# Mutating a helical minibinder against an ester cyclase

The surface this binder covered, on an ester cyclase from Chloroflexota, was a patchwork of helix, strand and loop. Leucines, phenylalanines and a methionine made much of it greasy, with a few charged side chains and exposed backbone groups in between. The binder, a 64-residue miniprotein, laid its first helix across this surface while its second helix met a neighboring loop.

Target sequence: MTHPNAEFAVLEANKAAALRLYEEVINQEQKLVIDEIFAADVLVHDPFTGAQRGVAAFKGLLGLFDVAFPHHRVVVERAIAEGDCVAVLHTHHATHTGPFMGLPPTGRSVVVNGLELFRFADGRIVELWRKDDDASLLMQLGLLAAPPG

Starting binder sequence: MMSEKEKERYEFLGEIYRAGFSLAVAKVLAEEAGLLTEETEKRFKRAAADLNAFARERQEKIDE

The two are predicted to dock like this:
């Protein structure tokens, strides 16, 4: 029974840090917070690029979506922390007003569910897995047809 | 179950995503190194626009 309060405090601190990504970086467009919550050598897993090393990879990823979907907004549905990880279930709300994957702006509004898993060390994100529903996004934008039937 | 055209489109979209991602990261690295000038920013914008134009033309060809 050693350090149960310390373990709980770490879990809550990690969860709070992960939530700053959504509320402060995305919803309030406070991009300098990225350097406060991410390790400089973070490993970023993306379904299209695979694993990419460095906080510049995360900033590039966010920038790609910021260009296509200026002022996109995210709602955190649930966040859970266990061990050194935080998982966040969320919903993005956005309007397609910039270019994206070769598609000129469509003006379409999209609502996309997603999940991120974050691994922490020393109070900073050292690893991130992006598991947004990319197929749903592509279908809503008209880049991918719905399955037959 | 994706048609042959939809599979080809999805694979191509992935390649465009990866190329756009690489350009975005290069721009971030240039900015953080103090190398992003008005001229180099214009070059990044042009490269992105050319990539998107190529992607659009290829996607139209896939649909024919």
């Amino acid at each position: 029974m050693t350090h149960p309060n310390a373990e709980f405090a770490v879990l809550e601190a990690n969860k709070a840090a992960a939530l700053r990504l959504y509320e402060e970086v995305i919803n309030q467009e406070q991009k300098l917070v990225i350097d406060e919550i991410f390790a400089a050598d973070v490993l970023v897993h993306d379904p299209f690029t695979g694993a990419q090393r460095g906080v510049a990879a995360f900033k590039g990823l966010l920038g790609l979506f910021d260009v296509a979907f200026p002022h996109h907004r995210v709602v955190v549905e649930r966040a859970i922390a266990e061990g050194d990880c935080v998982a966040v279930l969320h919903t993005h709300h956005a309007t397609h007003t910039g270019p994206f994957m070769g598609l000129p702006p469509t003006g379409r509004s999209v609502v996309v569910n997603g999940l991120e898993l974050f691994r922490f060390a020393d109070g900073r994100i050292v690893e991130l897995w992006r598991k947004d529903d990319d197929a749903s996004l592509l279908m809503q934008l008209g880049l991918l047809a719905a399955p037959p039937g | 179950m994706m048609s042959e055209k939809e599979k080809e489109r999805y694979e191509f979209l992935g390649e465009i995503y990866r190329a756009g991602f690489s350009l975005a990261v290069a721009k971030v690295l240039a900015e953080e190194a103090g190398l992003l000038t008005e001229e180099t920013e214009k070059r990044f914008k042009r490269a992105a626009a050319d990539l998107n134009a190529f992607a659009r033309e290829r996607q139209e060809k896939i649909d024919e």

Every structure and binding outcome described here was predicted by computation, and none was measured. A script chose the mutations, and each candidate was compared with the parent sequence, meaning the best design up to that point. Mutations always refer to the binder.

## L13F

Predicted binding was essentially unchanged by L13F, and the parent sequence stayed. On the first helix, L13 lay against the target's M101, L138 and L143. Phenylalanine met the same hydrophobic group, so the larger ring found no new partners in this candidate.

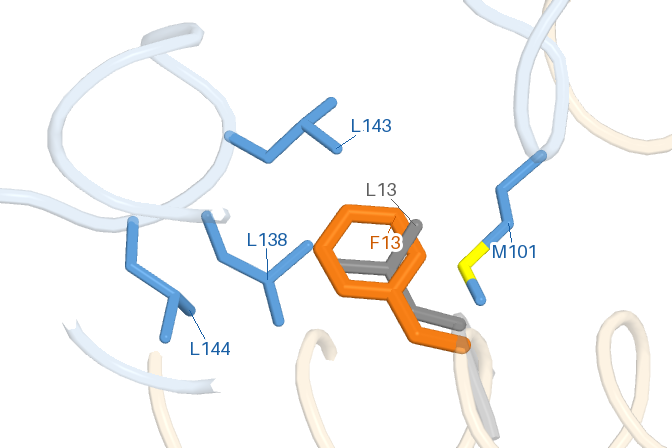
L13F beside the target's M101, L138, L143 and L144, with the old side chain in gray, the new one in orange and target residues in blue. Only one of the repeated predictions is pictured each time, with dashes for its possible hydrogen bonds; only those that persist from model to model count as bonds in the text.

## A55G and R56L

Together, A55G and R56L were computed to be unfavorable. On the second helix, L56 kept the arginine's contact with the target's P104 and added a backbone hydrogen bond to its G102. Position 55 only grazed that loop before and after. The contacts do not explain the decline, though glycine may have made the helix less stable.

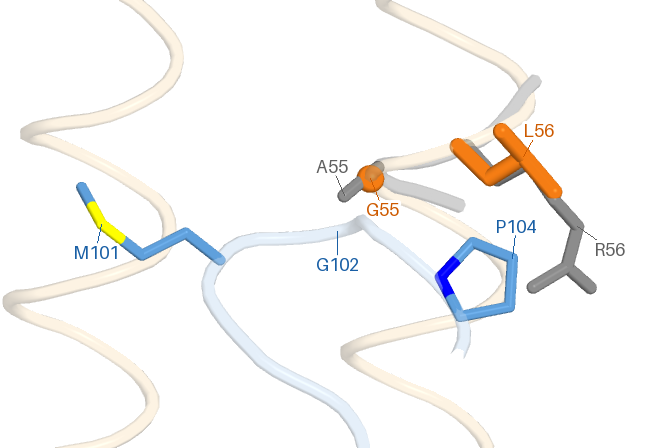
A55G and R56L near the target's M101, G102 and P104.

## A24N

Predicted binding was sharply reduced by A24N. The first-helix alanine had rested on the target's G60, where the absence of a side chain lets helices approach closely. Asparagine met the target's L64 instead, and the binder's L13 lost touch with the target's L138. A larger, polar group probably fitted this tight spot poorly and shifted the binder.

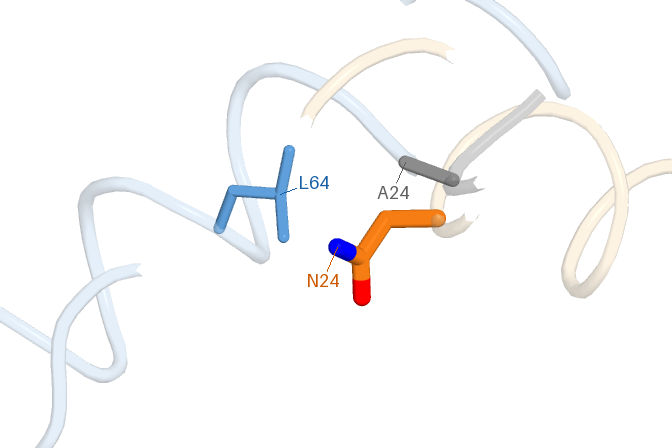
A24N beside the target's L64, with the old binder laid onto the new pose.

## R18Y and G20I

The combination of R18Y and G20I was predicted to destabilize the complex severely, leaving no reliable binding arrangement. In the parent sequence, R18 had hydrogen-bonded to the backbone of the target's F48 and leaned on its F48 and T49, while G20 just brushed its L64. Either first-helix mutation could have been responsible.

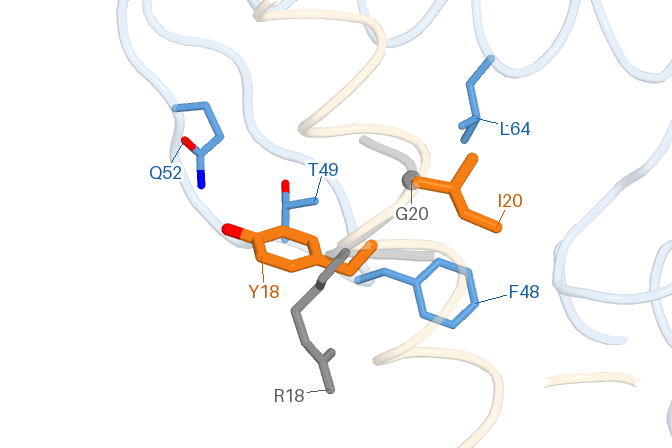
R18Y and G20I laid onto the earlier design's pose, with the target's F48, T49, Q52 and L64.

## G20L

On its own, G20L was computed to be strongly unfavorable, and again the binder could not be placed with confidence. Glycine's faint contact with the target's L64 might have looked like a gap to fill. The results with both leucine and isoleucine suggested instead that there was too little room for a bulky side chain.

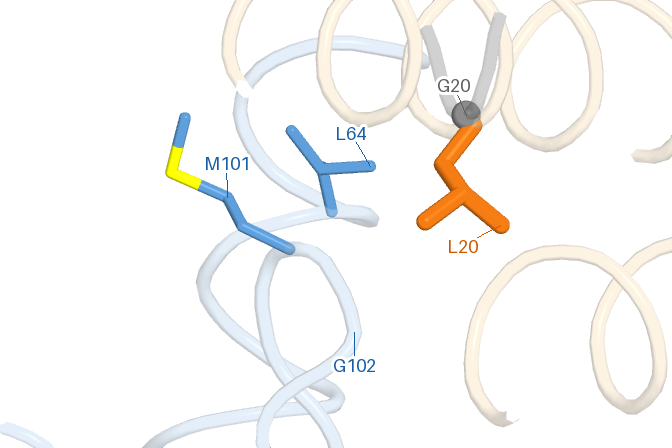
G20L laid onto the earlier design's pose, near the target's L64, M101 and G102.

## L13F and I16T

Predicted binding was improved by L13F with I16T, and this candidate became the parent sequence. F13 now reached the target's F48 and F100 as well as M101, L138 and L143, while T16 kept the isoleucine's contact with M101. Elsewhere, the binder's E6 and N52 gained hydrogen bonds to the backbone of the target's A145 and M101, respectively.

L13F alone had been neutral, so the smaller threonine, one turn away, may have let the ring settle among the target's aromatic residues. I16T was never tested alone.

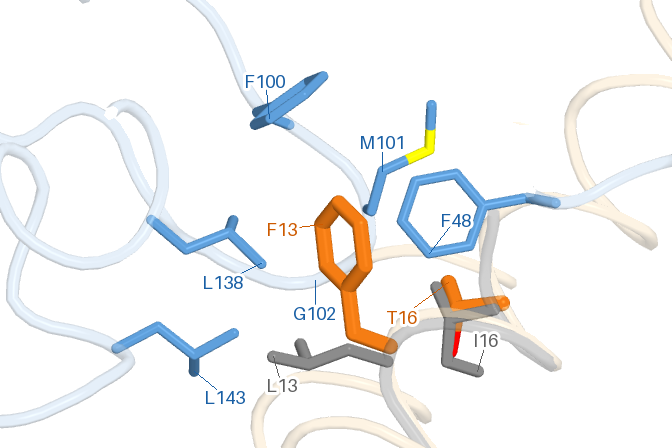
L13F and I16T with the target's F48, F100, M101, G102, L138 and L143.

## R9I

R9I was predicted to be highly destabilizing, and no dependable model of the complex emerged. Early in the first helix, R9 had lain along the target's L143 and hydrogen-bonded to its backbone. Isoleucine is shorter, branched and unable to donate a side-chain hydrogen bond, so it may have lacked the reach or polarity this position needed.

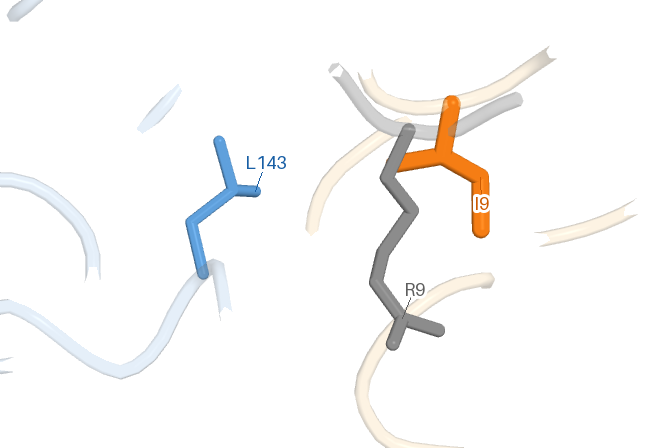
R9I laid onto the earlier design's pose, beside the target's L143.

## F13H and L29K

With F13H and L29K, predicted binding was greatly reduced. Histidine touched the same hydrophobic cluster as F13, and K29, farther along the first helix, still met the target's A56. The contacts therefore offered little explanation. Both mutations put polar groups against nonpolar partners, a plausible cost that could not be assigned to either one.

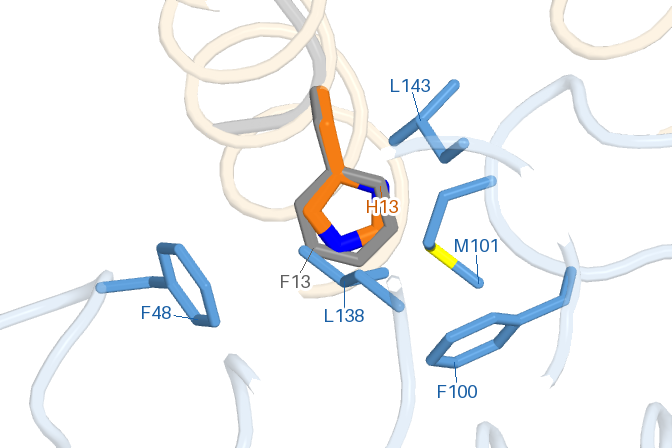
F13H among the target's F48, F100, M101, L138 and L143.

## R18Q

R18Q was computed to be roughly neutral and was not carried forward. Glutamine preserved the hydrogen bond to the backbone of the target's F48 but gave up the arginine's packing against F48 and T49. A hydrogen-bond donor therefore seemed sufficient here, even without a positive charge.

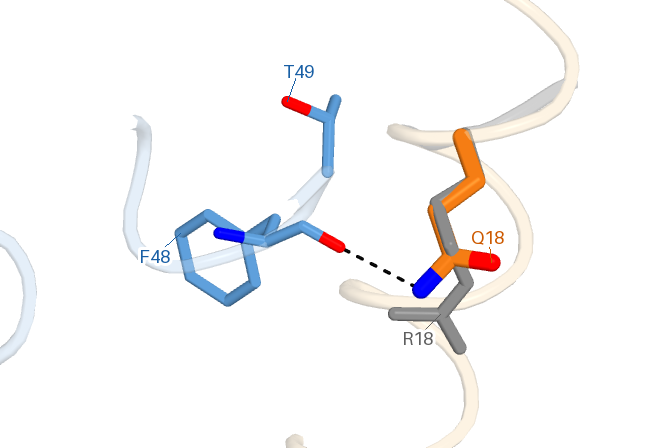
R18Q next to the target's F48 and T49.

## Y17D

Predicted binding was drastically reduced by Y17D, with no trustworthy placement of the binder. From the middle of the first helix, Y17 had hydrogen-bonded to the target's D46 and R130 while nestling against its F48, T49, L61, F65 and M101. Aspartate was probably too short to do either job, and it would bring a negative charge into a largely hydrophobic pocket.

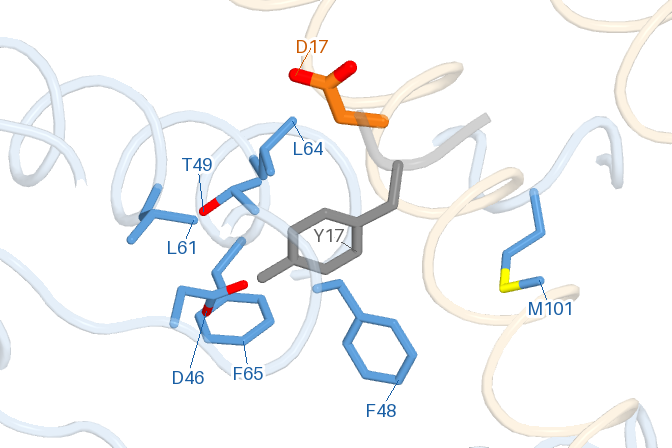
Y17D with the target's D46, F48, T49, L61, L64, F65 and M101.

## F13Y and Y17L

Pairing F13Y with Y17L was computed to be very unfavorable. Y13 gained a hydrogen bond to the backbone of the target's L143 and a contact with L103, but left F48 and F100. L17 touched only the target's F48, L64 and M101, giving up the bonds to D46 and R130. The binder's R9 and N52 each lost a hydrogen bond too. Losing Y17 was a likely cause, although F13Y may have contributed.

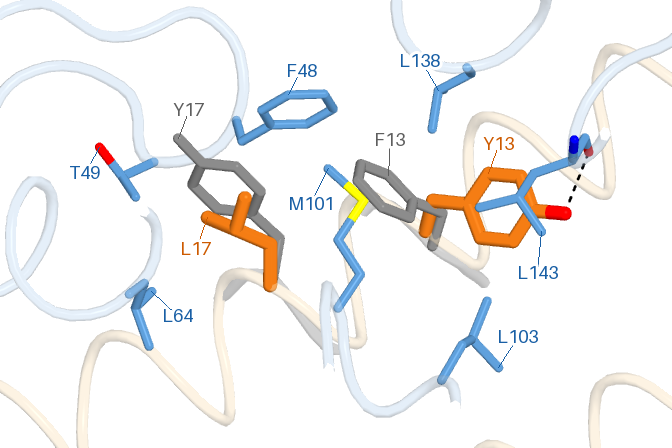
F13Y and Y17L with the target's F48, T49, L64, M101, L103, L138 and L143.

## N52L and R56T

N52L and R56T were predicted to destabilize the complex heavily, and its arrangement became uncertain. Both sat on the second helix, where N52 had touched the target's P99 and hydrogen-bonded to the backbone of M101 and G102, and R56 had rested on the target's P104. Leucine lacks asparagine's amide and threonine lacks arginine's reach, so either could have loosened the hold on this loop.

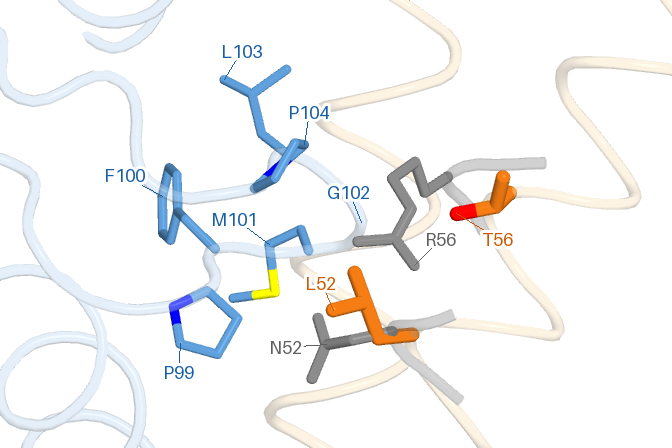
N52L and R56T laid onto the earlier design's pose, along the target's P99 to P104 loop.

## Q59Y

Q59Y was computed to be favorable and joined the parent sequence. By this stage, Q59 on the second helix made only a glancing contact with the target's L143. Tyrosine packed against the target's G102 and L143 and hydrogen-bonded to the backbone of M101, a bond the binder's N52 gave up. A ring tipped with a hydroxyl appeared to suit this mix of greasy surface and exposed backbone.

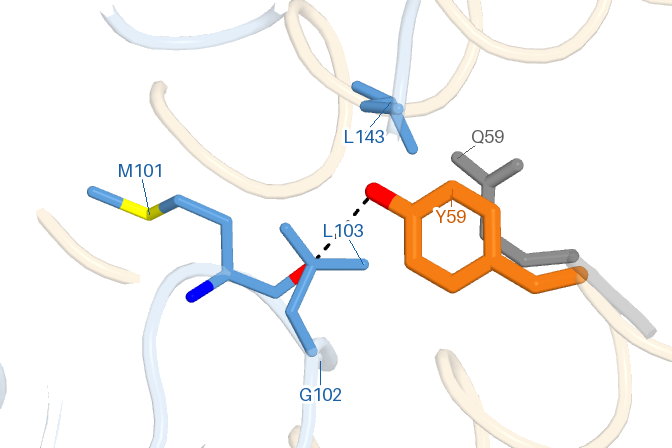
Q59Y beside the target's M101, G102, L103 and L143.

## Y17R and N52S

Predicted binding was reduced steeply by Y17R with N52S, and no convincing complex formed in the model. Arginine might have paired with the target's D46, but it would also have placed a positive charge near the target's R130, without tyrosine's ring. Serine shortened the side chain facing the target's P99 and G102. The two effects could not be separated.

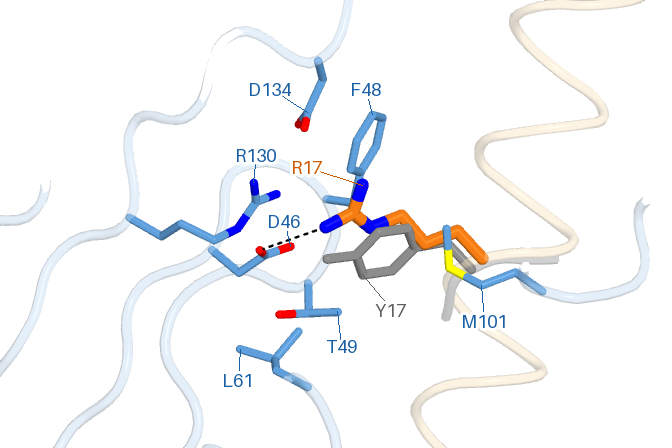
Y17R with the target's D46, F48, T49, L61, M101, R130 and D134.

## E6D and F12V

E6D and F12V were together predicted to stabilize the complex, and both entered the parent sequence. Near the start of the first helix, D6 kept the hydrogen bond to the backbone of the target's A145 and shifted its packing from A145 to L144. Position 12 had no consistent target contact in either form. The binder's R9 even lost its hydrogen bond to the target's L143, and N52 no longer touched the target's P99, so the contacts did not account for the gain.

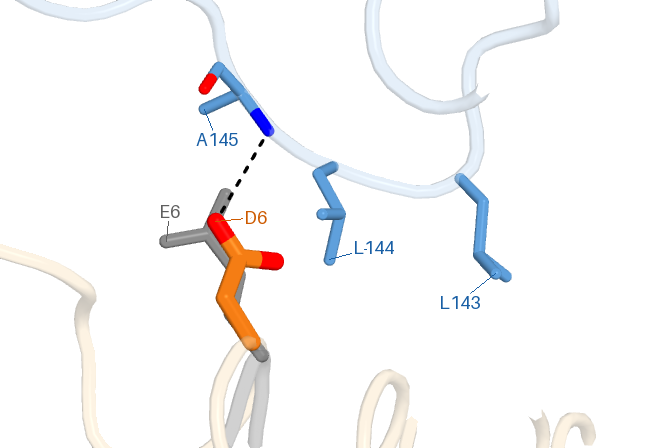
E6D beside the target's L143, L144 and A145.

## D6E and A48S

After D6E and A48S, predicted binding was about unchanged, so the parent sequence was kept. Glutamate touched the target's L144 and A145 and retained the bond to the A145 backbone, and the binder's R9 regained its hydrogen bond. Position 48, on the second helix, had no lasting target contact. Either acid seemed acceptable at position 6, hinting that F12V had mattered in the previous candidate, though A48S clouded the comparison.

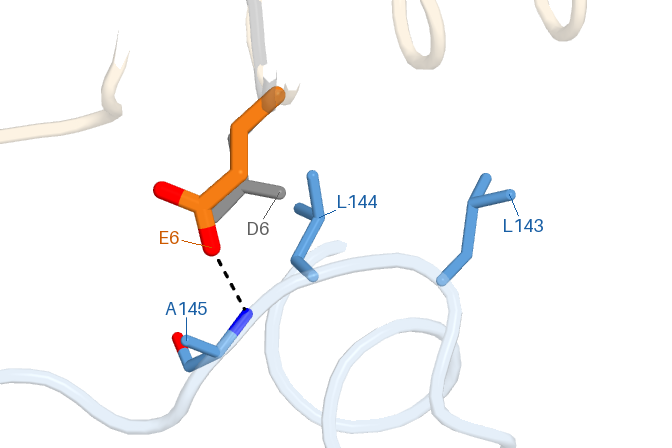
D6E beside the target's L143, L144 and A145.

## G14D

G14D was computed to be about neutral and was not adopted. The first-helix glycine had scarcely reached the target's F48, whereas aspartate rested against it. A carboxylate is a poor partner for a phenyl ring, which may be why the added contact brought no clear benefit.

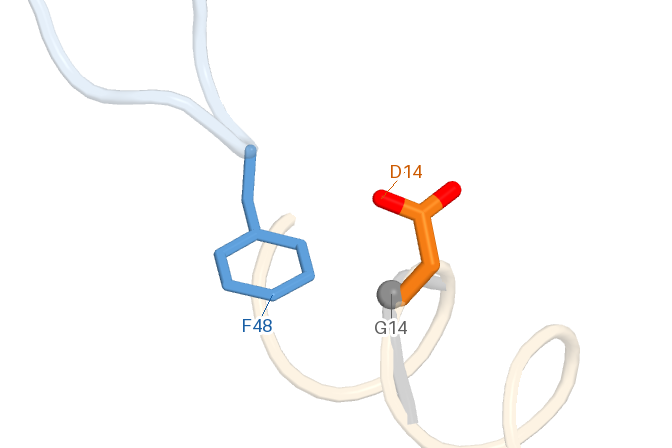
G14D next to the target's F48.

## V28I and Y59V

Predicted binding was reduced by V28I with Y59V, and neither was kept. On the first helix, I28 met the target's A56 and K59 just as valine had. V59 only skimmed the target's L143, losing tyrosine's packing on G102 and L103 and its hydrogen bond to the M101 backbone. That made Y59V the likelier cause, though it was not tested alone.

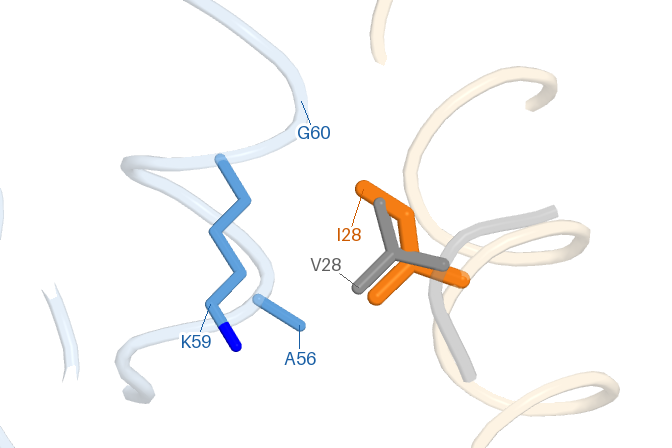
V28I with the target's A56, K59 and G60.

## The resulting design

The best design carried E6D, F12V, L13F, I16T and Q59Y. Its predicted binding was greatly improved over the start, and its interface was modelled with confidence.

Final binder sequence: MMSEKDKERYEVFGETYRAGFSLAVAKVLAEEAGLLTEETEKRFKRAAADLNAFARERYEKIDE

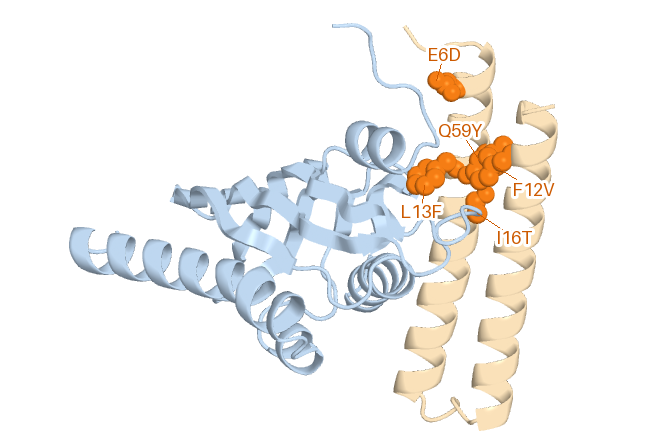
The whole final complex, with the target in pale blue, the binder in pale orange and side chains that differ from the start as orange spheres.

## What this target wants

The predictions favored an aromatic core on the binder's first helix. Y17 combined hydrophobic packing with hydrogen bonds to the target's D46 and R130, and every candidate replacing it fared far worse. F13, accompanied by T16, filled the target's cluster of F48, F100, M101, L138 and L143. The binder's Y10 and F21 extended the packing and its E32 formed a salt bridge with the target's K59, though these positions were never varied.

Around that core, the predictions favored side chains able to hydrogen-bond with exposed target backbone: either acid at binder position 6, arginine or glutamine at 18, and tyrosine at 59. They also favored keeping the long R9 and, less certainly because they were only changed in pairs of mutations, N52 and R56.

The clearest things to avoid were bulk at binder position 20, a larger polar residue at 24, and a short charged residue at 17. Where the helix ran close to the target's G60 and L64, the predictions favored staying with glycine and alanine.